# Side-chain replacements in an antibody Fv against a NifU C-terminal domain

The target is a NIF system FeS cluster assembly NifU C-terminal domain-containing protein, or possibly one domain of it: MLERIERALDQIRPAIRMDGGEVEVVSFDPETGLVTVRMQGACGGCPLSTLTLKMGIERALRSQVPEVKAVQAEF

The starting Fv, with its heavy chain (HC) and light chain (LC): VH: EVKLEESGGGLVQPGGSMKLSCVASGFTSGLYQVNWVRQSPEKGLEWVAEIDLSFINPVTYYAESVKGRFTISSDKSKRSVYLQMNNLRAEDTGIYFCSLILKDFSYWGQGTLVTVSS VL: QAVVTQESALTTSPGETVTLTCRSSTGAITTSDYANWVQEKPDHLFTGLIGGTSNRVPGVPARFSGSLIGDKAALTITGAQTDDEAIYFCALITIDHIVFGGGTKLTVL

The site spans two helical stretches of the target, Asp10 to Asp19 and Leu51 to Arg62, and the loop from Leu48 to Thr50. Antibody residues are always marked HC or LC, and unmarked residues are the target's. Numbering runs sequentially along each chain.

Every structure and binding outcome here is computed, not measured. Each mutant is made from, and compared with, the best design so far, called the template.

## HC D52E

The predicted verdict on HC D52E is a loss. HC Asp52, in CDR-H2, forms a salt bridge with Arg59. Glutamate keeps the bridge and adds packing, but CDR-H1 rearranges: HC Ser29 releases Asp19 and HC Leu31 leaves Ile12 and Leu53, while HC Tyr32 picks up contacts. The longer acid may reach its partner at the expense of the neighboring loop's fit.

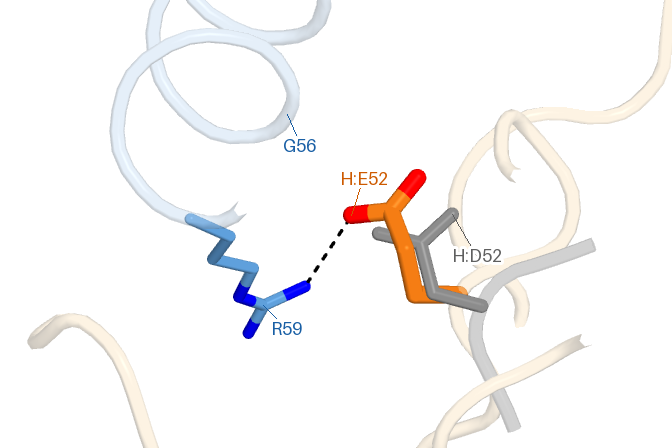
HC D52E beside Gly56 and Arg59, with the old side chain in gray, the new one in orange and target residues in blue. Here and below, any dashes link polar atoms that lie close in one sampled model; the text follows the consensus of the predictions, so the two can differ.

## HC F55R

The HC F55R variant is predicted to bind far worse. HC Phe55, also in CDR-H2, lies between the helices against Gln11, Ile12, Gly56, Arg59 and Ala60. With arginine, no reliable bound arrangement emerges. A positive charge is probably unwelcome on this largely nonpolar patch, especially beside Arg59.

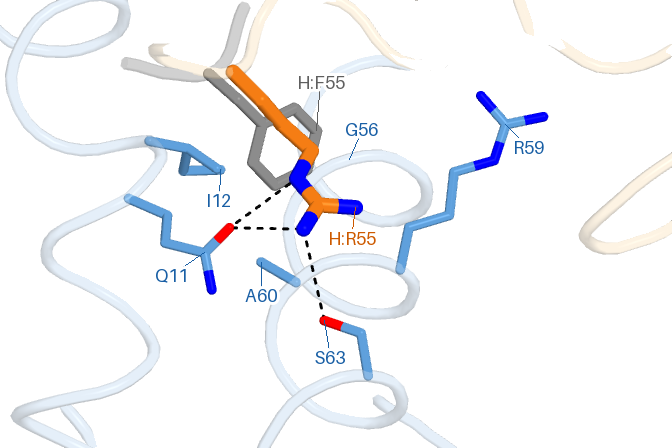
HC F55R with Gln11, Ile12, Gly56, Arg59, Ala60 and Ser63.

## HC F105H

Given HC F105H, the antibody is expected to bind much as before. The CDR-H3 phenylalanine rests on Leu48, whereas histidine only grazes Pro47, and HC Asp104 slips off Leu51. These contacts at the edge of the site seem to contribute little. The template is unchanged.

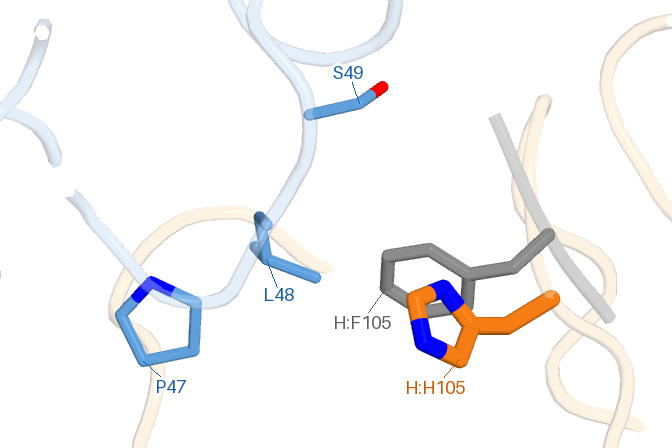
HC F105H near Pro47, Leu48 and Ser49.

## HC D52R

The mutant bearing HC D52R is predicted to engage the target far less tightly than the template. It has no dependable modeled complex. The replacement removes the acid that pairs with Arg59 and puts a like charge there, so repulsion is a plausible cause.

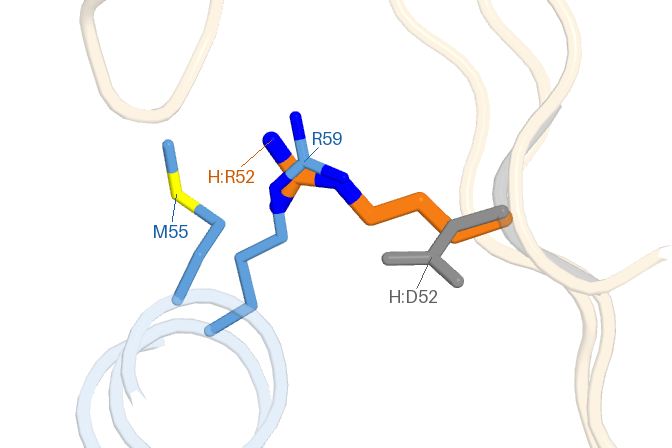
HC D52R, laid onto the earlier design's pose, with Met55 and Arg59.

## HC F55L

For HC F55L, the computed verdict is a gain. Leucine keeps the phenylalanine's packing on Gln11, Ile12 and Ala60 but gives up Gly56 and Arg59. HC Asp52 now packs on Arg59 and HC Asp104 hydrogen-bonds to the Ser49 backbone, although HC Tyr61 loses its hydrogen bond to Arg59 and HC Leu31 leaves Ile12. A smaller hydrophobic side chain may sit more comfortably between the helices, even while touching less. This mutant becomes the template.

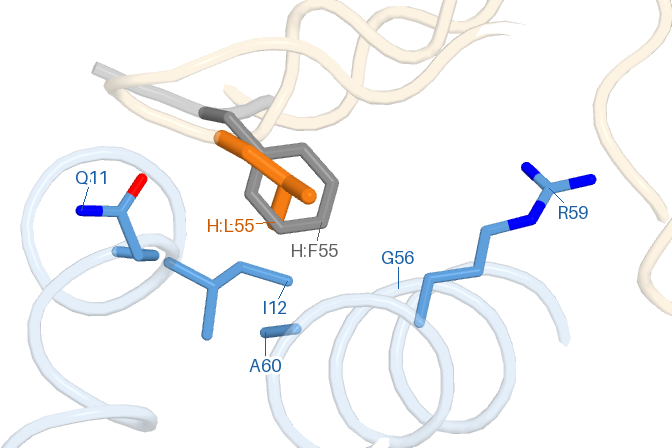
HC F55L among Gln11, Ile12, Gly56, Arg59 and Ala60.

## HC L55N

With HC L55N, the prediction is weaker binding. Asparagine still meets Gln11 and Ala60 but loses leucine's contact with Ile12. The two side chains are similar in size, which suggests that this position needs nonpolar character as well as compactness.

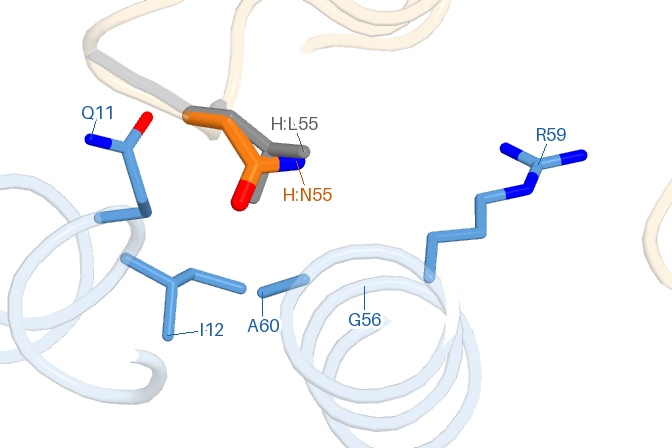
HC L55N among Gln11, Ile12, Gly56, Arg59 and Ala60.

## HC G30S and HC V59T

If the antibody is given HC G30S and HC V59T, it is expected to bind far worse. In CDR-H1, serine keeps the glycine's backbone hydrogen bond to Asp19 and adds a bond to the Ala15 backbone. In CDR-H2, threonine loses valine's faint contact with Ser63. Nearby, HC Leu55 and HC Asn57 both lose contacts with Gln11, and HC Leu31 trades Thr52 for Ala15. The looser hold on Gln11 may matter, but neither replacement can be blamed individually.

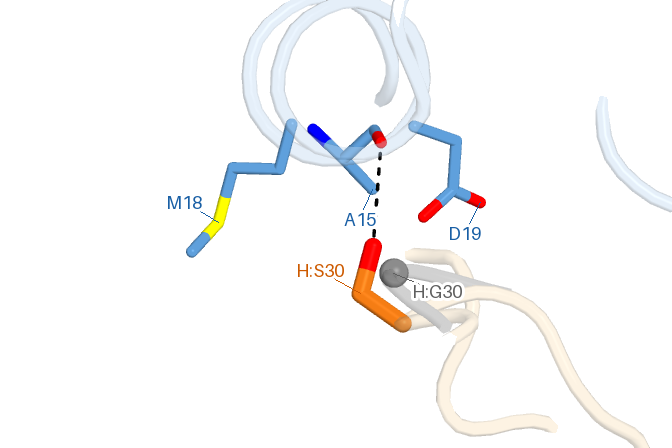
HC G30S beside Ala15, Met18 and Asp19.

## HC I101V and LC A35V

The mutant bearing HC I101V and LC A35V is predicted to engage the target more tightly than the template. Neither original residue, in CDR-H3 and CDR-L1 respectively, contacts the target steadily. Afterward, HC Val101 just brushes Thr52 and LC Val35 remains out of contact.

The larger changes lie elsewhere. HC Leu31 moves from Thr52 to Ile12 and Ala15, HC Gln33 meets Thr52, and HC Lys103 leaves Leu51 and Met55. The benefit probably comes from how the loops are seated, though this mutant cannot apportion the credit. Both replacements enter the template.

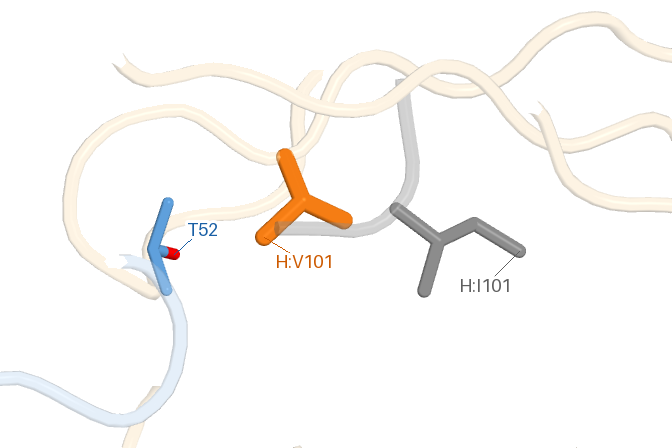
HC I101V near Thr52.

## HC L55F and LC I95S

HC L55F with LC I95S receives a predicted verdict of loss. The restored phenylalanine touches Gln11, Ile12 and Ala60 but not Arg59, which leucine reaches in this template. In CDR-L3, serine preserves the backbone hydrogen bond to Arg59 but loses isoleucine's packing on Glu58 and Arg59. HC Asp52 also stops packing there. Thinner cover around Arg59 may explain the result, but since leucine has already outranked phenylalanine, the cost of LC I95S alone is unknown.

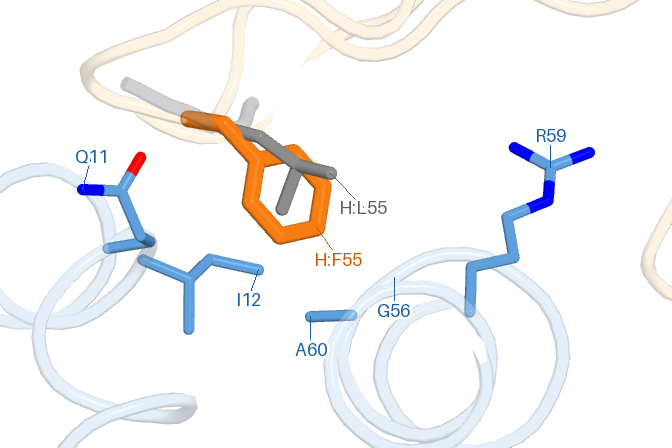
HC L55F with Gln11, Ile12, Gly56, Arg59 and Ala60.

## HC Y32H

The HC Y32H variant is modeled to bind about the same. Both rings in this CDR-H1 position only skim Thr52, so there is little to lose directly. HC Leu31 gains a backbone hydrogen bond to Asp19, while HC Leu55 leaves Arg59. The template stays.

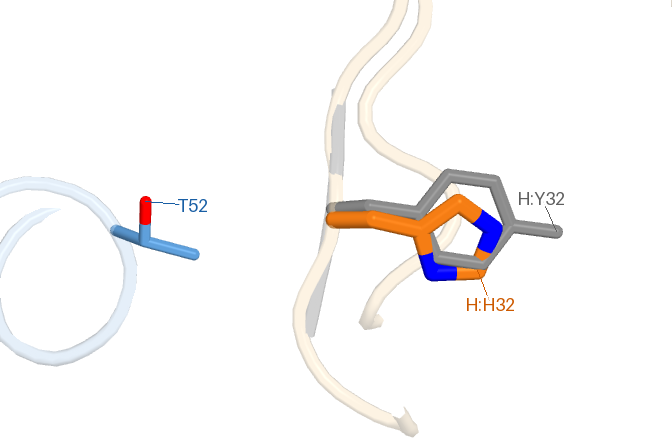
HC Y32H near Thr52.

## LC Y34R

Given LC Y34R, the antibody is expected to bind no differently. The CDR-L1 tyrosine lies against Leu51, and arginine reaches both Leu51 and Met55, presumably using its hydrocarbon stem. Gains at Leu48 accompany losses at Thr52 and Arg59. An aromatic ring appears optional here, and the template keeps its tyrosine.

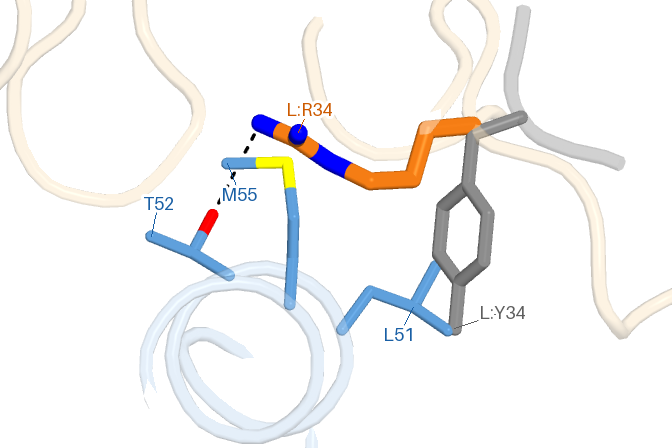
LC Y34R with Leu51, Thr52 and Met55.

## HC S29R

The mutant bearing HC S29R is predicted to engage the target about as tightly as the template, and is not kept. Serine, in CDR-H1, hydrogen-bonds to Asp19. Arginine could in principle form a salt bridge there, but only grazes Met18. The backbone bond to Asp19 passes from HC Gly30 to HC Leu31, which may soften the loss of serine's bond.

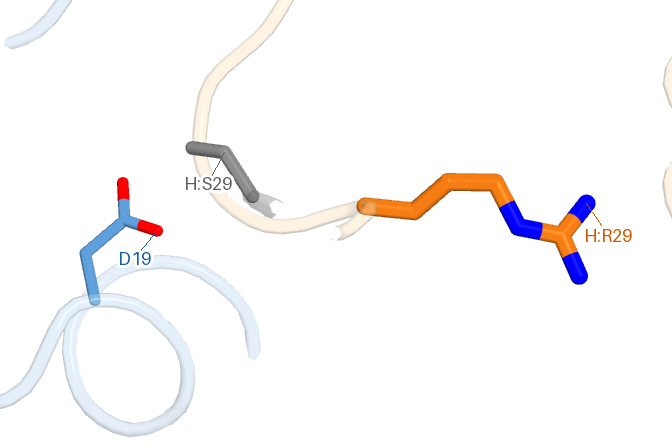
HC S29R near Asp19.

## HC D104T and LC I93E

For HC D104T with LC I93E, the computed verdict is neutral. The CDR-H3 aspartate packs on Thr50 and Leu51 and hydrogen-bonds with Leu51 and Thr52, while threonine retains only the bond to the Leu51 backbone. In CDR-L3, isoleucine's packing on Leu51 gives way to glancing contact with Leu51 and Met55. New contacts from HC Val101 to Thr52 and from LC Tyr34 to the Ser49 backbone may compensate. Neither replacement is kept.

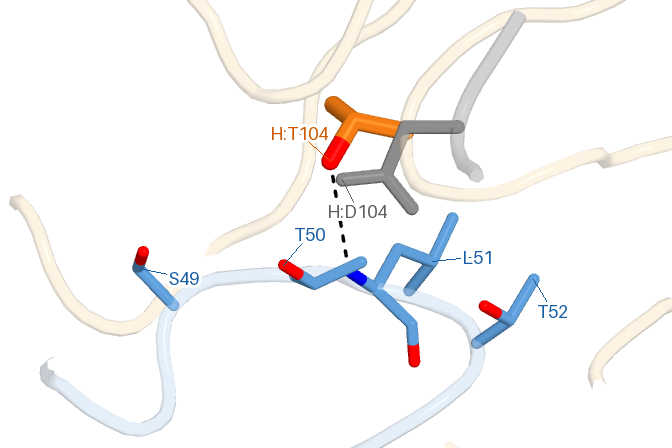
HC D104T beside Ser49, Thr50, Leu51 and Thr52.

## HC Q33M

With HC Q33M, the prediction is stronger binding. The CDR-H1 glutamine packs only on Thr52, whereas methionine extends along the helix to Met55 and Arg59 as well. Its flexible, nonpolar side chain probably suits the surface formed by Met55 and the stem of Arg59. No other contacts change, making this a comparatively direct case of added packing. The mutant becomes the template.

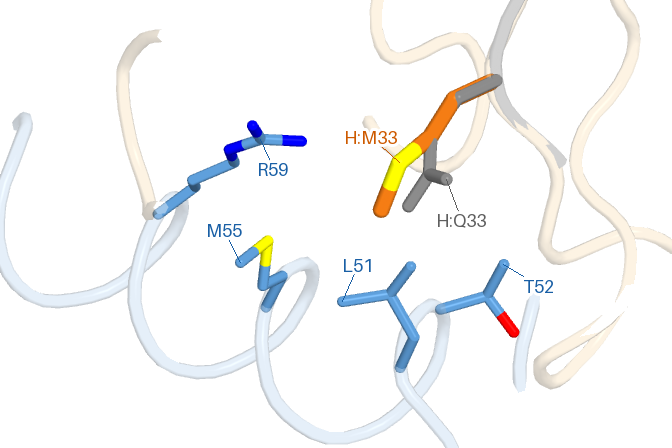
HC Q33M with Leu51, Thr52, Met55 and Arg59.

## HC V101I

If the antibody is given HC V101I, it is expected to bind far worse. Valine lightly touches Leu51 and Thr52, and isoleucine makes no steady contact. HC Leu31 loses Ile12 and Ala15, and HC Met33 loses Arg59, though LC Asn55 gains Leu48.

Because LC Val35 remains, this reversal isolates HC position 101 and shows that valine matters in this background. One extra carbon may be enough to disturb how CDR-H1 sits.

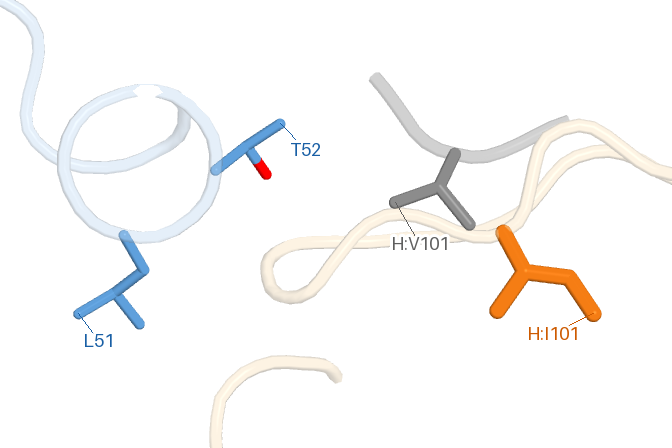
HC V101I near Leu51 and Thr52.

## HC I56P

The mutant bearing HC I56P is predicted to engage the target less tightly than the template. The CDR-H2 isoleucine packs on Gln11 and Pro14 and forms a backbone-to-backbone hydrogen bond with Gln11. Proline retains only the Gln11 packing, and HC Asn57 loses its hydrogen bonds to that residue too. Proline lacks an amide hydrogen and restricts the backbone, which probably upsets this small network.

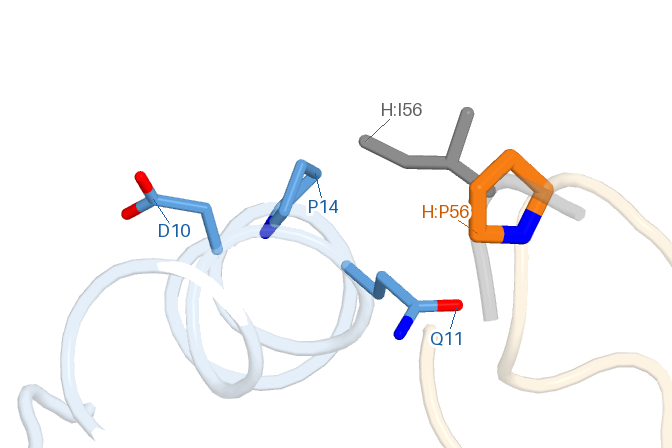
HC I56P with Asp10, Gln11 and Pro14.

## HC G30I

The predicted verdict on HC G30I is a loss. Isoleucine adds packing on Ala15 and Met18 but forfeits glycine's backbone hydrogen bond to Asp19. That bond may not be the whole explanation, since the serine double mutant keeps it and still fares badly. The loop may favor glycine's small size or backbone freedom.

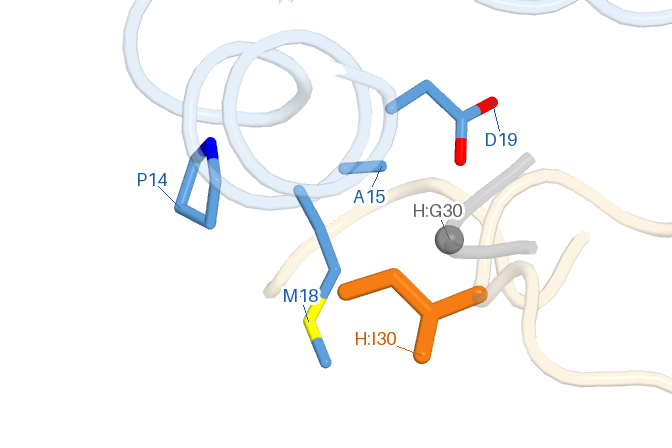
HC G30I with Pro14, Ala15, Met18 and Asp19.

## LC Y34F

The LC Y34F variant is modeled to bind about the same, and is not kept. Tyrosine packs on Leu51 and Met55 in this template, and phenylalanine adds Ser49, Thr50 and Lys54, while HC Met33 loses Arg59. As with arginine here, wider contact brings no clear predicted benefit.

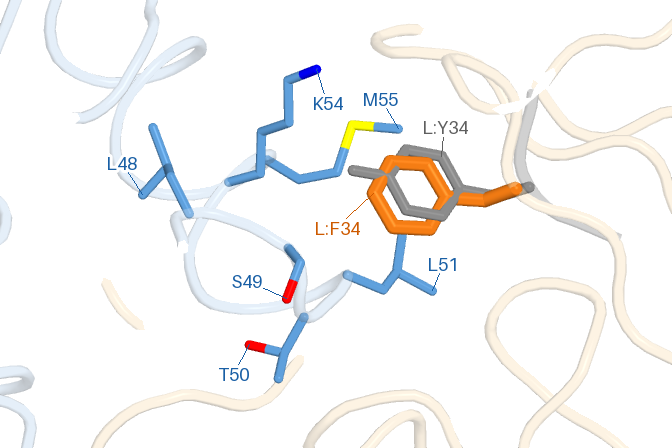
LC Y34F with Leu48, Ser49, Thr50, Leu51, Lys54 and Met55.

## The resulting design

The best design carries HC Q33M, HC F55L, HC I101V and LC A35V. It has a confidently modeled interface and is predicted to bind far better than the starting Fv.

Its sequence: VH: EVKLEESGGGLVQPGGSMKLSCVASGFTSGLYMVNWVRQSPEKGLEWVAEIDLSLINPVTYYAESVKGRFTISSDKSKRSVYLQMNNLRAEDTGIYFCSLVLKDFSYWGQGTLVTVSS VL: QAVVTQESALTTSPGETVTLTCRSSTGAITTSDYVNWVQEKPDHLFTGLIGGTSNRVPGVPARFSGSLIGDKAALTITGAQTDDEAIYFCALITIDHIVFGGGTKLTVL

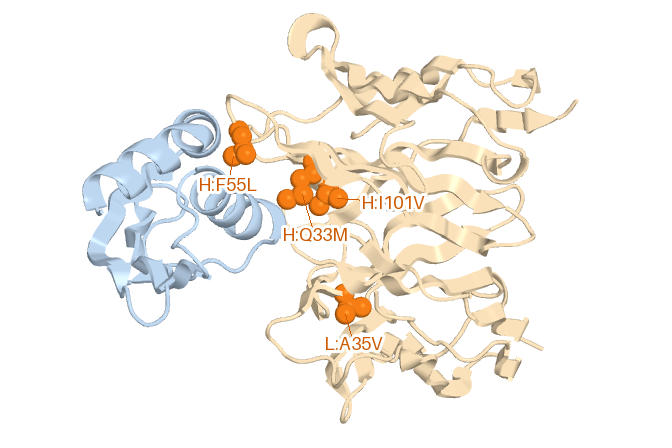
The final complex, with the target in pale blue, the antibody in pale orange and side chains that differ from the start as orange spheres.

## What this target wants from a binder

The predictions favor a binder that surrounds Arg59 with acids and close packing. HC Glu50 and HC Asp52 supply salt bridges, while HC Met33, HC Tyr61 and LC Ile95 lie against it. At HC position 52, the short aspartate is preferred to glutamate, and arginine is strongly disfavored.

They also favor nonpolar side chains of the right size: leucine at HC position 55 against Ile12 and Ala60, methionine at HC position 33 along Thr52 and Met55, and valine at HC position 101, alongside LC Val35, where it seems to help seat the loops. On the first helix, they favor keeping HC Gly30 by Asp19, HC Leu31 against Ile12 and Ala15, and the hydrogen bonds of HC Ile56 and HC Asn57 to Gln11.

The replacements to avoid, by these predictions, are arginine or asparagine at HC position 55, proline at HC position 56, and isoleucine at HC positions 30 and 101. HC positions 29, 32 and 105 and LC position 34 tolerate the changes tried, as do HC position 104 and LC position 93 when changed together, but none offers a predicted gain.